The target is a winged helix DNA-binding domain-containing protein from Lachnospiraceae, a member of a fold family that commonly binds DNA; the sequence shown may be only one domain of it. The binder is an antibody Fv, made of a heavy variable domain (VH) and a light variable domain (VL). Every structure here is a computed model and every effect on binding is an estimate from such models; none has been tested in the laboratory.

Target sequence: MEIHSIPEAFQTKLRLAILSSLLTGKKSFRELKEITSSTDGNLGAQIKKLDELGYVEIEKAFVNNKPQTTCDITAFGREQFKEYVEMLEKLLKPKN

Starting template: VH: EVQLVESGGGLVQPGGSLRLSCAASGYDITKPFMNWVRQAPGKGLEWMGWIFALASKSIYADSVKGRFTFSLDTSKSTAYLQMNSLRAEDTAVYYCARGRHSYRTQYWGQGTLVTVSS VL: DIQMTQSPSSLSASVGDRVTITCKASQNIYSSLAWYQQKPGKAPKALIYSADRLQSGVPYRFSGSGSGTDFTLTISSLQPEDFATYYCQQSYSSLPTFGQGTKVEIK

The predicted pose of the binder on its target:
């Protein structure tokens, strides 16, 4: 992964916040909204895009007779996040 | 409706090569992932790897790395598994499998048998 | 690699029994676990994803639970059509792995 070819999934602050928050397990839409301090519309659009790109999974179900959306990072998303972090680490190392 | 149909299986000698096809319909093969899974007779499932066209990326299990190659032909909506340097332990039913995400495999083909025997 | 260990490797049960199959991961995989059913001569069928989410079209007698390293598939009332081999699979890493399988036989 090179700095000039960063995948679309990492190109916004909100997408990075979503992906990083999911590294420790799946989260509800409400939890993600709280963590990212985003609006319902913007958050919904971003998790939908990340799902289309293969980085997250979205589950919509009823829990206690209420609709609940949960989101989880995929193993592809974890792999890509690891590659992104490794790219940033290379940029911090001084050239000899 | 998503359908996956494997083909190209058969009998091959050790050291030989074979190419399997996975014809896809009802979904865009350029979307996220195609998995390859095999099952030796009387044994469990073995994940062999996946290909993701959007990222131009493939991941292979150690058991097949260097011998097997995944590819896609988007114009034919077909994924391919090229198998080289085949061994007796490669004898298995080979499945292509897909879901919305790389390892959650909702849709499976019927499987195609590869027998590696002299 | 993340190793997935199922137990038991096989079991026999009667129609109507509650059946429990366990799956243990060699490291924390959070809830990134799926369950599959495979009948002889057929491709596997997805049952459960994300540890506890029922796949569309799967009967409600199937349920999944657990997180971290210890996971369970439960069939609340075994039916004749549930004769099959069941596999867990971790989807946490870019190298997914299956458990060795659990064969369920109807008495």
């Amino acid at each position: 992964m090179e700095i000039h070819s960063i995948p679309e999934a990492f190109q916004t602050k909100l997408r990075l916040a979503i992906l990083s928050s999911l590294l420790t397990g799946k989260k509800s839409f409400r939890e993600l909204k709280e963590i990212t301090s985003s609006t319902d519309g913007n958050l919904g659009a971003q998790i939908k895009k990340l799902d289309e790109l293969g980085y997250v999974e979205i589950e919509k179900a009823f829990v206690n007779n209420k609709p609940q959306t949960t989101c989880d990072i995929t193993a592809f998303g974890r792999e890509q996040f690891k590659e992104y972090v490794e790219m940033l680490e290379k940029l911090l190392k001084p050239k000899n | 409706e998503v359908q996956l149909v494997e083909s190209g299986g058969g009998l091959v000698q050790p050291g030989g090569s074979l190419r399997l096809s996975c014809a896809a319909s009802g979904y865009d093969i350029t979307k996220p992932f195609m998995n390859w899974v095999r099952q030796a007779p009387g044994k469990g499932l073995e994940w062999m790897g996946w290909i993701f066209a959007l990222a131009s990326k493939s991941i292979y299990a150690d058991s097949v790395k260097g011998r097997f190659t995944f590819s896609l032909d988007t114009s034919k909506s077909t994924a391919y598994l090229q198998m080289n340097s085949l061994r007796a332990e490669d004898t298995a039913v080979y499945y292509c499998a897909r879901g919305r995400h790389s390892y959650r495999t909702q849709y499976w083909g019927q499987g195609t048998l590869v027998t590696v025997s002299s | 690699d993340i190793q997935m260990t199922q137990s038991p490797s096989s079991l026999s049960a009667s129609v109507g029994d509650r059946v429990t199959i366990t799956c243990k991961a060699s490291q924390n995989i959070y809830s990134s676990l799926a369950w599959y059913q495979q009948k002889p001569g057929k491709a596997p069928k997805a049952l459960i994803y994300s540890a506890d989410r029922l796949q569309s079209g799967v009967p409600y007698r199937f349920s999944g639970s657990g997180s971290g390293t210890d996971f369970t598939l439960t069939i609340s009332s075994l039916q004749p059509e549930d004769f099959a081999t069941y596999y867990c699979q971790q989807s946490y890493s870019s190298l997914p792995t299956f458990g060795q399988g659990t064969k369920v036989e109807i008495k």

Residues are numbered sequentially along each chain as shown. The site on the target combines helix residues (Asp51, Glu52, Leu53, Ala75, Phe76, Arg78, Glu79), strand residues (Val56, Glu57, Ile58, Glu59, Asp72, Ile73) and the loop residues Gly54 and Thr74. It is therefore rich in acidic side chains, with Phe76 as a prominent greasy, aromatic patch and Arg78 as a positive charge among the negatives. Each candidate below is compared with the template, meaning the best design so far.

The first candidate carries one edit, VL Asp52 to Ser in CDR-L2. What does swapping a charged side chain for a small polar one do?

Prediction: affinity is expected to stay about the same, so the template keeps Asp52. In the model, Asp52 forms a salt bridge with target Lys26, and Ser52 has no lasting contact with the target. VH His101 also loses a hydrogen bond to target Asp51. The likely inference is that the Lys26 bridge contributes little overall.

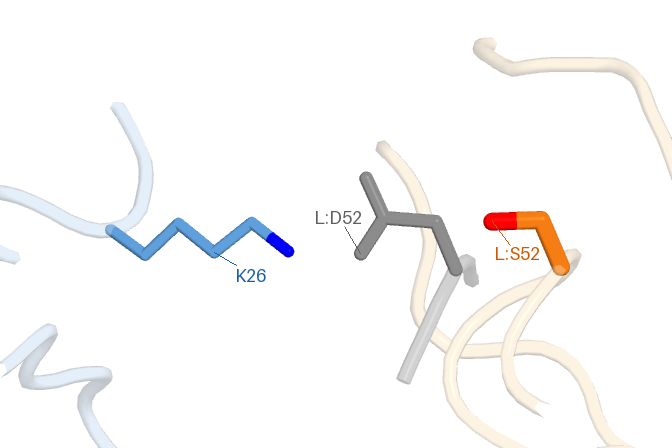
Close-up of VL Asp52 to Ser near target Lys26, with the old side chain in gray, the new one in orange and the target in blue. Here and below, any dashes link polar atoms that lie close in one sampled model; only those that persist from model to model count as bonds in the text.

The next candidate places a basic residue in each of two loops: VH Pro32 to Arg in CDR-H1 and VL Ser32 to Lys in CDR-L1. How does the pair fare?

Prediction: the pair is predicted to improve binding, and both edits enter the template. VL Ser32 makes only slight contact with target Asp72, whereas Lys32 forms a salt bridge with it and a hydrogen bond to the backbone of Ile73, despite sitting near the like charge of Arg78. VH residue 32 has no steady contact before or after. Contacts from VL Tyr49, Ser50 and Asp52 to Glu59 and Lys26 are lost. Opposite charge at Asp72 is a plausible reason for the gain, but the two edits are not tested apart.

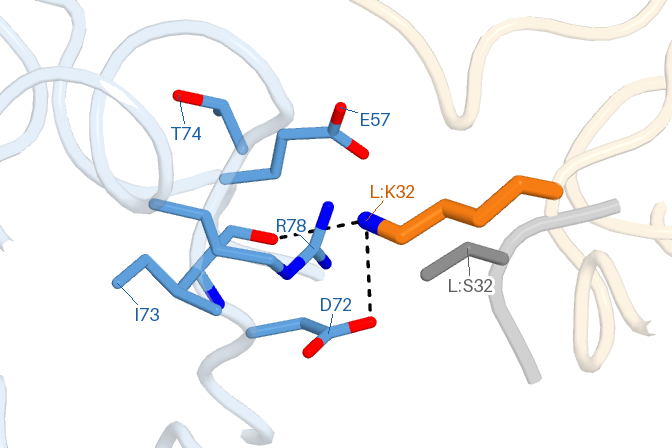
Close-up of VL Ser32 to Lys beside target Glu57, Asp72, Ile73, Thr74 and Arg78.

Now VH Phe52 to Ser in CDR-H2 is joined by VL Lys32 to Arg in CDR-L1. Can the template absorb both?

Prediction: this candidate is expected to hurt binding badly, and the template stands. In the template, VH Phe52 lies against target Leu53, Gly54 and Phe76, while VL Lys32 holds Asp72. The edited design yields no trustworthy placement, so its new contacts cannot be read. Losing a large greasy ring for a small polar serine may well matter, but the share owed to each edit is unknown.

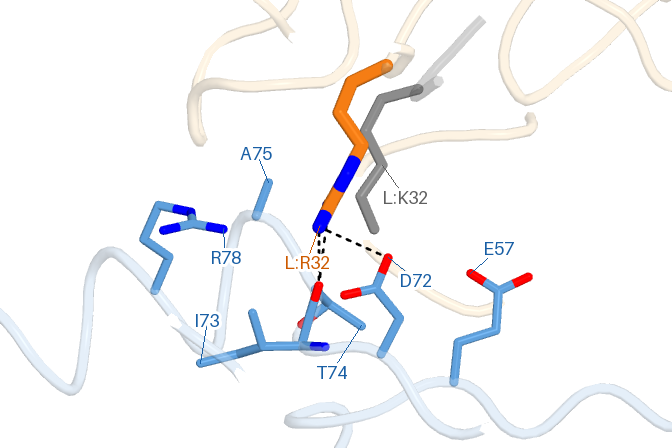
Close-up of VL Lys32 to Arg near target Glu57, Asp72, Ile73, Thr74, Ala75 and Arg78.

Consider VH Phe52 to Tyr in CDR-H2 together with VH Ser102 to Gly in CDR-H3. Does a hydroxyl on the ring, paired with a trimmed loop residue, change anything?

Prediction: no real change in affinity is predicted, and neither edit is kept. Tyr52 still rests on target Phe76 and its side chain hydrogen-bonds to the backbone of Leu53. Residue 102 has no steady contact in either form. VH Tyr103 gains a hydrogen bond to the backbone of Phe76, while VH Trp50 loses its contact with that residue. Gains and losses may simply offset each other.

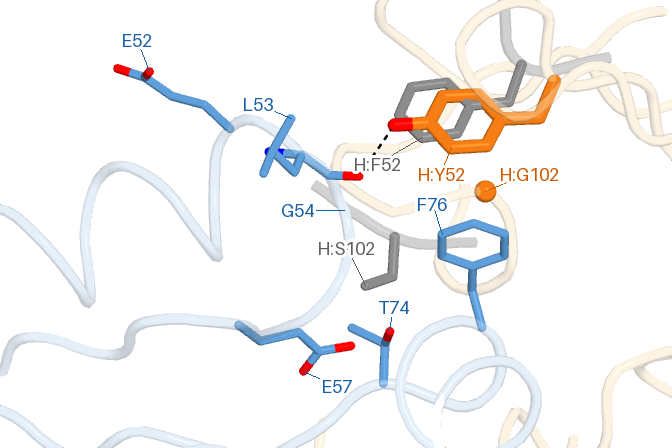
Close-up of VH Phe52 to Tyr and VH Ser102 to Gly near target Glu52, Leu53, Gly54, Glu57, Thr74 and Phe76.

Two conservative edits come next: VH Leu54 to Ile in CDR-H2 and VL Tyr92 to Phe in CDR-L3. What follows from such small changes?

Prediction: binding is expected to remain level, and the template is unchanged. Leucine and isoleucine alike only graze target Glu52 and Leu53. Phe92 keeps its ring against Arg78, though the hydrogen bond from the binder's own backbone at that position disappears. The similar size and greasiness of each pair fits the flat result.

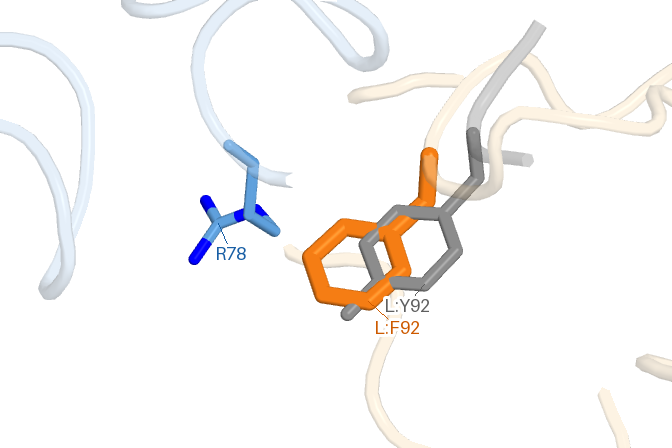
Close-up of VL Tyr92 to Phe beside target Arg78.

What if VH Phe33 to Tyr, in CDR-H1, is the only edit?

Prediction: it is predicted to impair binding, so Phe33 stays. Phe33 sits firmly against target Phe76; Tyr33 merely brushes it, and VH Trp50 loses its own contact with the same residue. A likely reason is that the added polar hydroxyl suits this greasy contact poorly.

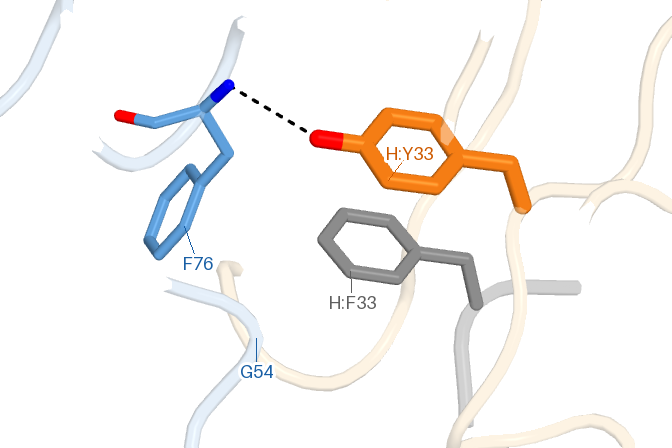
Close-up of VH Phe33 to Tyr near target Gly54 and Phe76.

Attention turns to CDR-L3, with VL Tyr92 to Trp and VL Ser94 to Asn made together. Does a bulkier aromatic beside a longer polar residue alter the outlook?

Prediction: affinity rises, and both edits join the template. Trp92 retains what Tyr92 had, a backbone hydrogen bond to target Arg78 and side-chain contact with it. Ser94 had only light contact with Ala75 and Glu79, while Asn94 settles more closely on Glu79. Greater reach at both positions may explain the gain, though the pair is never separated.

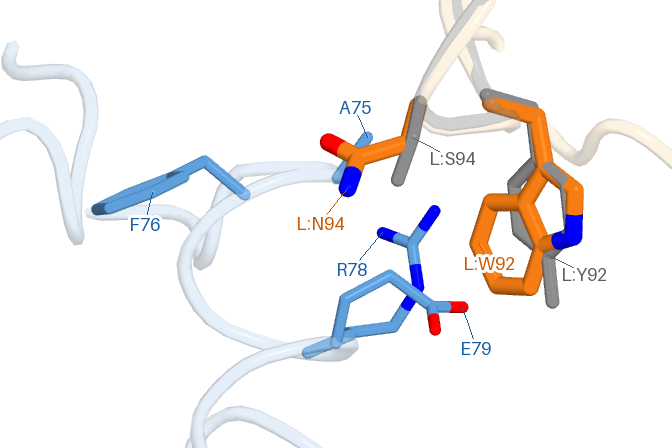
Close-up of VL Tyr92 to Trp and VL Ser94 to Asn near target Ala75, Phe76, Arg78 and Glu79.

The following candidate introduces two acids, VH Ala55 to Asp in CDR-H2 and VL Asn94 to Asp in CDR-L3. How does the site receive them?

Prediction: a large drop in affinity is expected, and neither edit is carried forward. Asp55 still touches target Phe76, as Ala55 does. Asp94, however, places a negative charge near the negative Glu79, where Asn94 made a neutral contact. Charge repulsion on this acidic surface is the probable cause, but the two acids were added together.

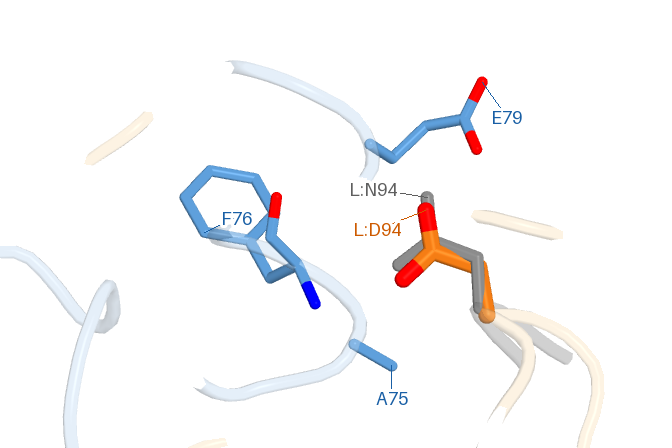
Close-up of VL Asn94 to Asp near target Ala75, Phe76 and Glu79.

Suppose VH Phe33 to Leu in CDR-H1 is combined with VH Ala55 to Val in CDR-H2. Can aliphatic bulk stand in for an aromatic ring?

Prediction: binding is expected to suffer heavily, and the template remains as it was. Leu33 loses the contact Phe33 makes with target Phe76, and VH Phe52 lets go of both Leu53 and Phe76. Val55 still touches Phe76. Loss of the aromatic ring at 33 is a reasonable suspect, given that Tyr33 also fares worse, but Val55 cannot be cleared.

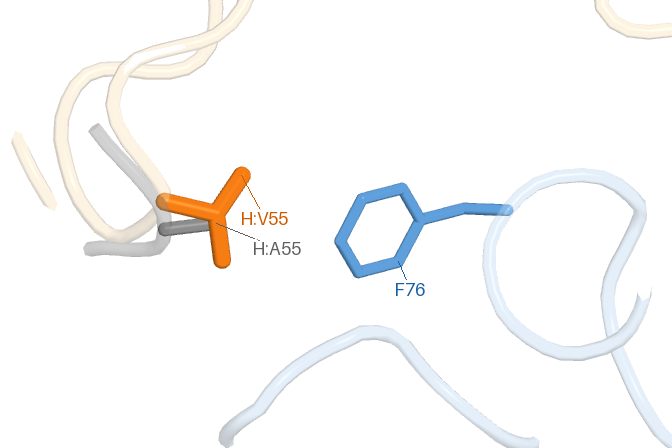
Close-up of VH Ala55 to Val near target Phe76.

In CDR-H3, VH His101 to Asn is tried alone. Does the smaller polar side chain serve as well?

Prediction: about as well, with no meaningful shift in affinity, and His101 is retained. His101 hydrogen-bonds to target Asp51 and rests on Glu57, while Asn101 only skims both. These contacts appear to add little to the predicted total.

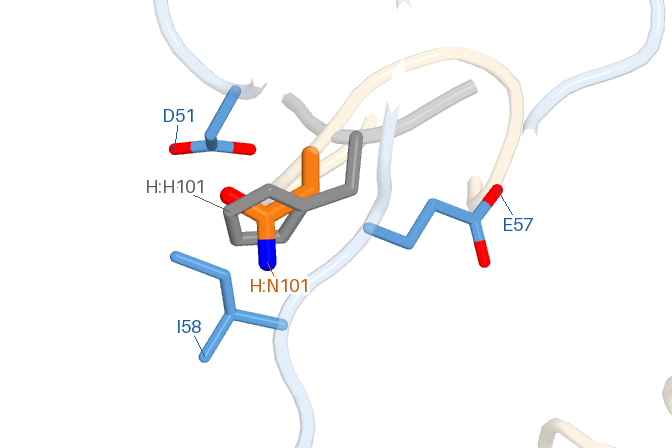
Close-up of VH His101 to Asn near target Asp51, Glu57 and Ile58.

VH position 52 in CDR-H2 returns, this time as a single edit, Phe52 to His. What does a smaller, more polar ring do here?

Prediction: it is predicted to improve binding, and His52 enters the template. Phe52 leaned on target Leu53, Gly54 and Phe76; His52 keeps Leu53 and adds a side-chain hydrogen bond to the backbone of Glu52. Nearby, VH Lys31 now forms a salt bridge with Glu52, and VH Arg32 forms one with Asp51. Some contacts go, including VH Lys57 with Glu83 and VH His101 with Asp51. The new pairings of opposite charge plausibly outweigh them.

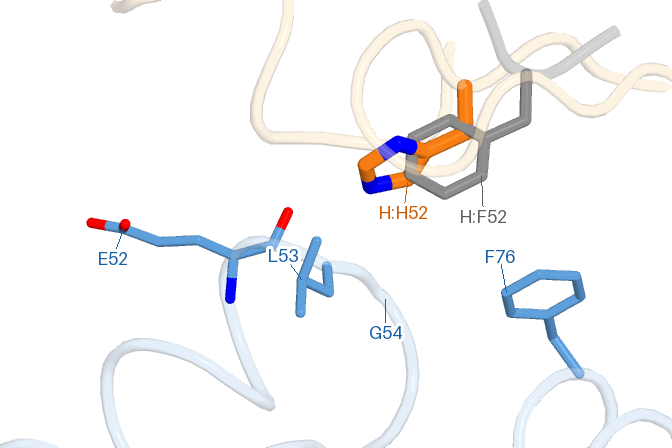
Close-up of VH Phe52 to His near target Glu52, Leu53, Gly54 and Phe76.

With that template, VH Leu54 to Ala in CDR-H2 shortens a greasy side chain. Is the length needed?

Prediction: apparently not, since affinity is expected to hold steady; Leu54 stays all the same. Leu54 rests on target Glu52, which Ala54 only grazes, and VH His52 loses its hydrogen bond to the backbone of Glu52. VH His101 gains contact with Glu57, which may compensate in part.

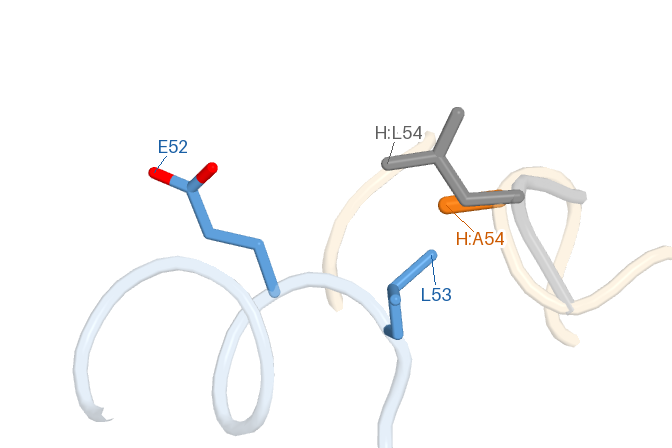
Close-up of VH Leu54 to Ala near target Glu52 and Leu53.

Two neighbors in CDR-H3 now change together, VH His101 to Asn and VH Ser102 to Gly. Where does that leave the design?

Prediction: roughly level with the template, which is kept. Asn101 sits more closely on target Glu57 than His101 does, while Gly102 gives up the hydrogen bond Ser102 makes to that same glutamate. VH Tyr103 also loses its hydrogen bond to the backbone of Ala75. One contact with Glu57 may be replacing another.

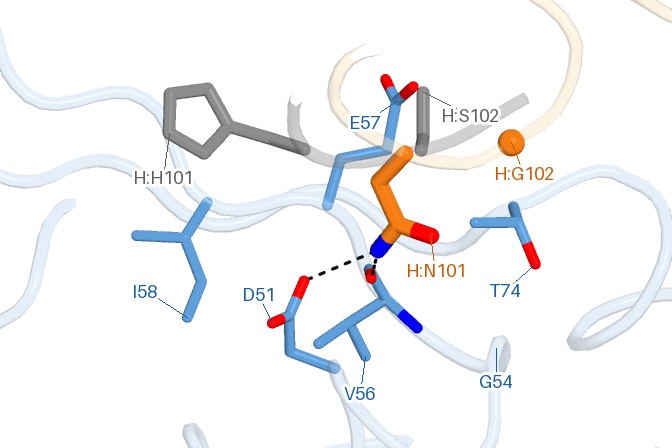
Close-up of VH His101 to Asn and VH Ser102 to Gly near target Asp51, Gly54, Val56, Glu57, Ile58 and Thr74.

Taken alone, what does VH Ser102 to Gly do?

Prediction: again, little difference in affinity is expected, and Ser102 remains. Gly102 has no side chain to replace the hydrogen bond to target Glu57. VH Tyr103 loses its bond to the backbone of Ala75, and VL Asn94 its contact with Phe76. So many losses without a penalty are not explained by the contacts.

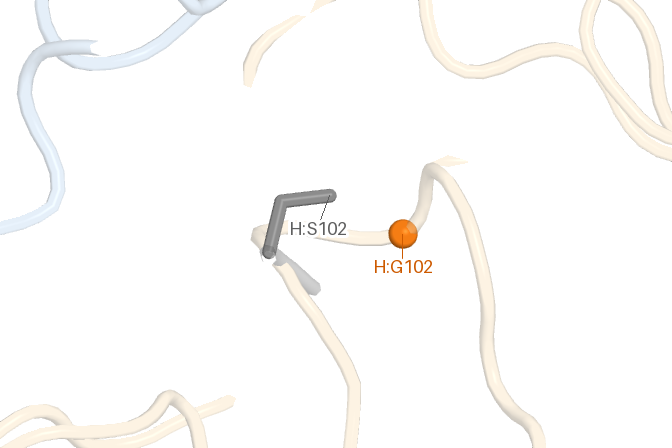
Close-up of VH Ser102 to Gly, with the old binder laid onto the new pose and no target residue close enough to be drawn.

And VH His101 to Asn by itself, now that residue 52 is histidine?

Prediction: predicted affinity neither rises nor falls appreciably, and the template is unaltered. Asn101 hydrogen-bonds to target Glu57, where His101 had only faint contacts. In exchange, VH Ser102 loses its contact with Glu57 and VH Tyr103 its bond to the backbone of Ala75. The trade looks even.

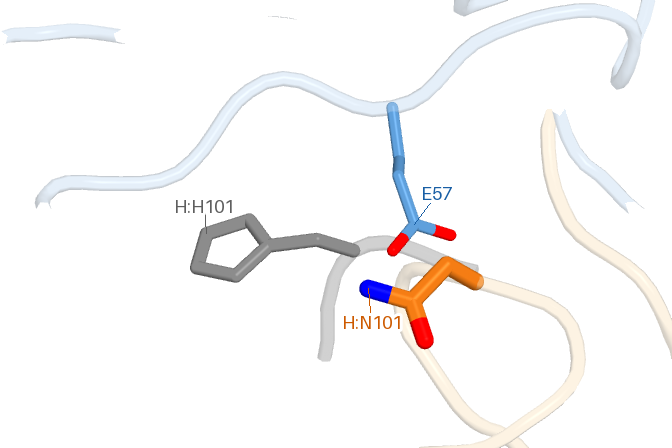
Close-up of VH His101 to Asn near target Glu57, with the old binder laid onto the new pose.

VH Tyr103 to Ser removes a whole aromatic ring from CDR-H3. What is the cost?

Prediction: none of note, as binding is expected to stay about the same; Tyr103 is nonetheless kept. Tyr103 rests on target Ala75 and hydrogen-bonds to its backbone, but Ser103 only touches Glu57 lightly. VH Arg104 also loses its salt bridge with Glu57. The contacts alone would suggest a penalty, and they do not explain its absence.

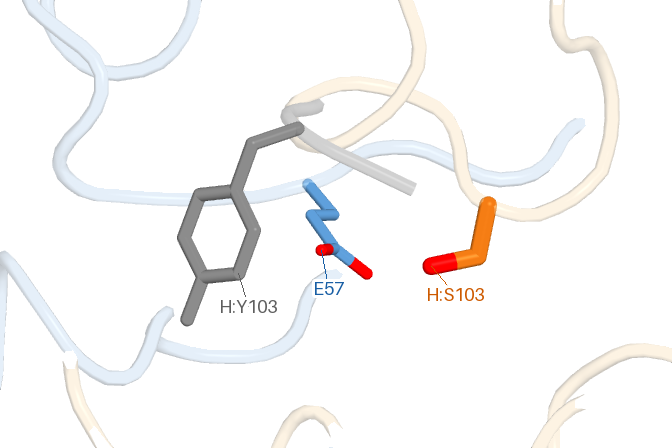
Close-up of VH Tyr103 to Ser near target Glu57, with the old binder laid onto the new pose.

The last candidate pairs VH Arg32 to Ala in CDR-H1 with VH His52 to Tyr in CDR-H2. How do they compare with the arginine and histidine?

Prediction: together they are predicted to impair binding, so Arg32 and His52 stay. Ala32 cannot form the salt bridge Arg32 makes with target Asp51, although VH Arg100 takes up that partner. Tyr52 reaches Leu53 and Phe76, but VH Lys31 loses its salt bridge with Glu52. Weaker charge pairing is a fair inference, with the blame undivided between the edits.

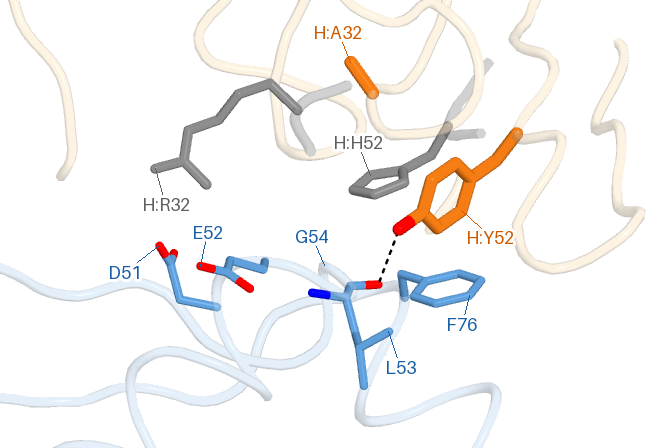
Close-up of VH Arg32 to Ala and VH His52 to Tyr near target Asp51, Glu52, Leu53, Gly54 and Phe76.

The best design overall is thus the template carrying VH Pro32 to Arg, VH Phe52 to His, VL Ser32 to Lys, VL Tyr92 to Trp and VL Ser94 to Asn. Its predicted affinity is far better than that of the starting design.

Final design: VH: EVQLVESGGGLVQPGGSLRLSCAASGYDITKRFMNWVRQAPGKGLEWMGWIHALASKSIYADSVKGRFTFSLDTSKSTAYLQMNSLRAEDTAVYYCARGRHSYRTQYWGQGTLVTVSS VL: DIQMTQSPSSLSASVGDRVTITCKASQNIYSKLAWYQQKPGKAPKALIYSADRLQSGVPYRFSGSGSGTDFTLTISSLQPEDFATYYCQQSWSNLPTFGQGTKVEIK

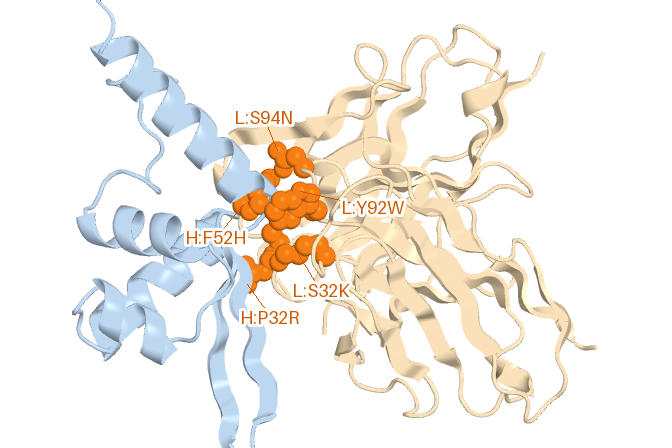
The whole final complex, with the target in pale blue, the binder in pale orange and the side chains that differ from the start as orange spheres.

What does this target want from a binder? The predictions favor basic side chains facing its acidic residues: VH Lys31 toward Glu52, VH Arg32 toward Asp51 and VL Lys32 toward Asp72, though the last two were never isolated. They favor phenylalanine at VH 33 against Phe76, since tyrosine alone does worse and leucine, in a pair, far worse. At VH 52, histidine is preferred to phenylalanine; tyrosine brought no gain and serine came with a severe loss, each alongside another edit. In CDR-L3, tryptophan at VL 92 with asparagine at VL 94 is favored as a pair. New acids near Glu79 are best avoided, with the doubt that VL Asp94 was tested only beside VH Asp55. VH positions 54, 101, 102 and 103 look tolerant of the changes tried, so they offer room to vary other properties, even where the modelled contacts seem worth keeping.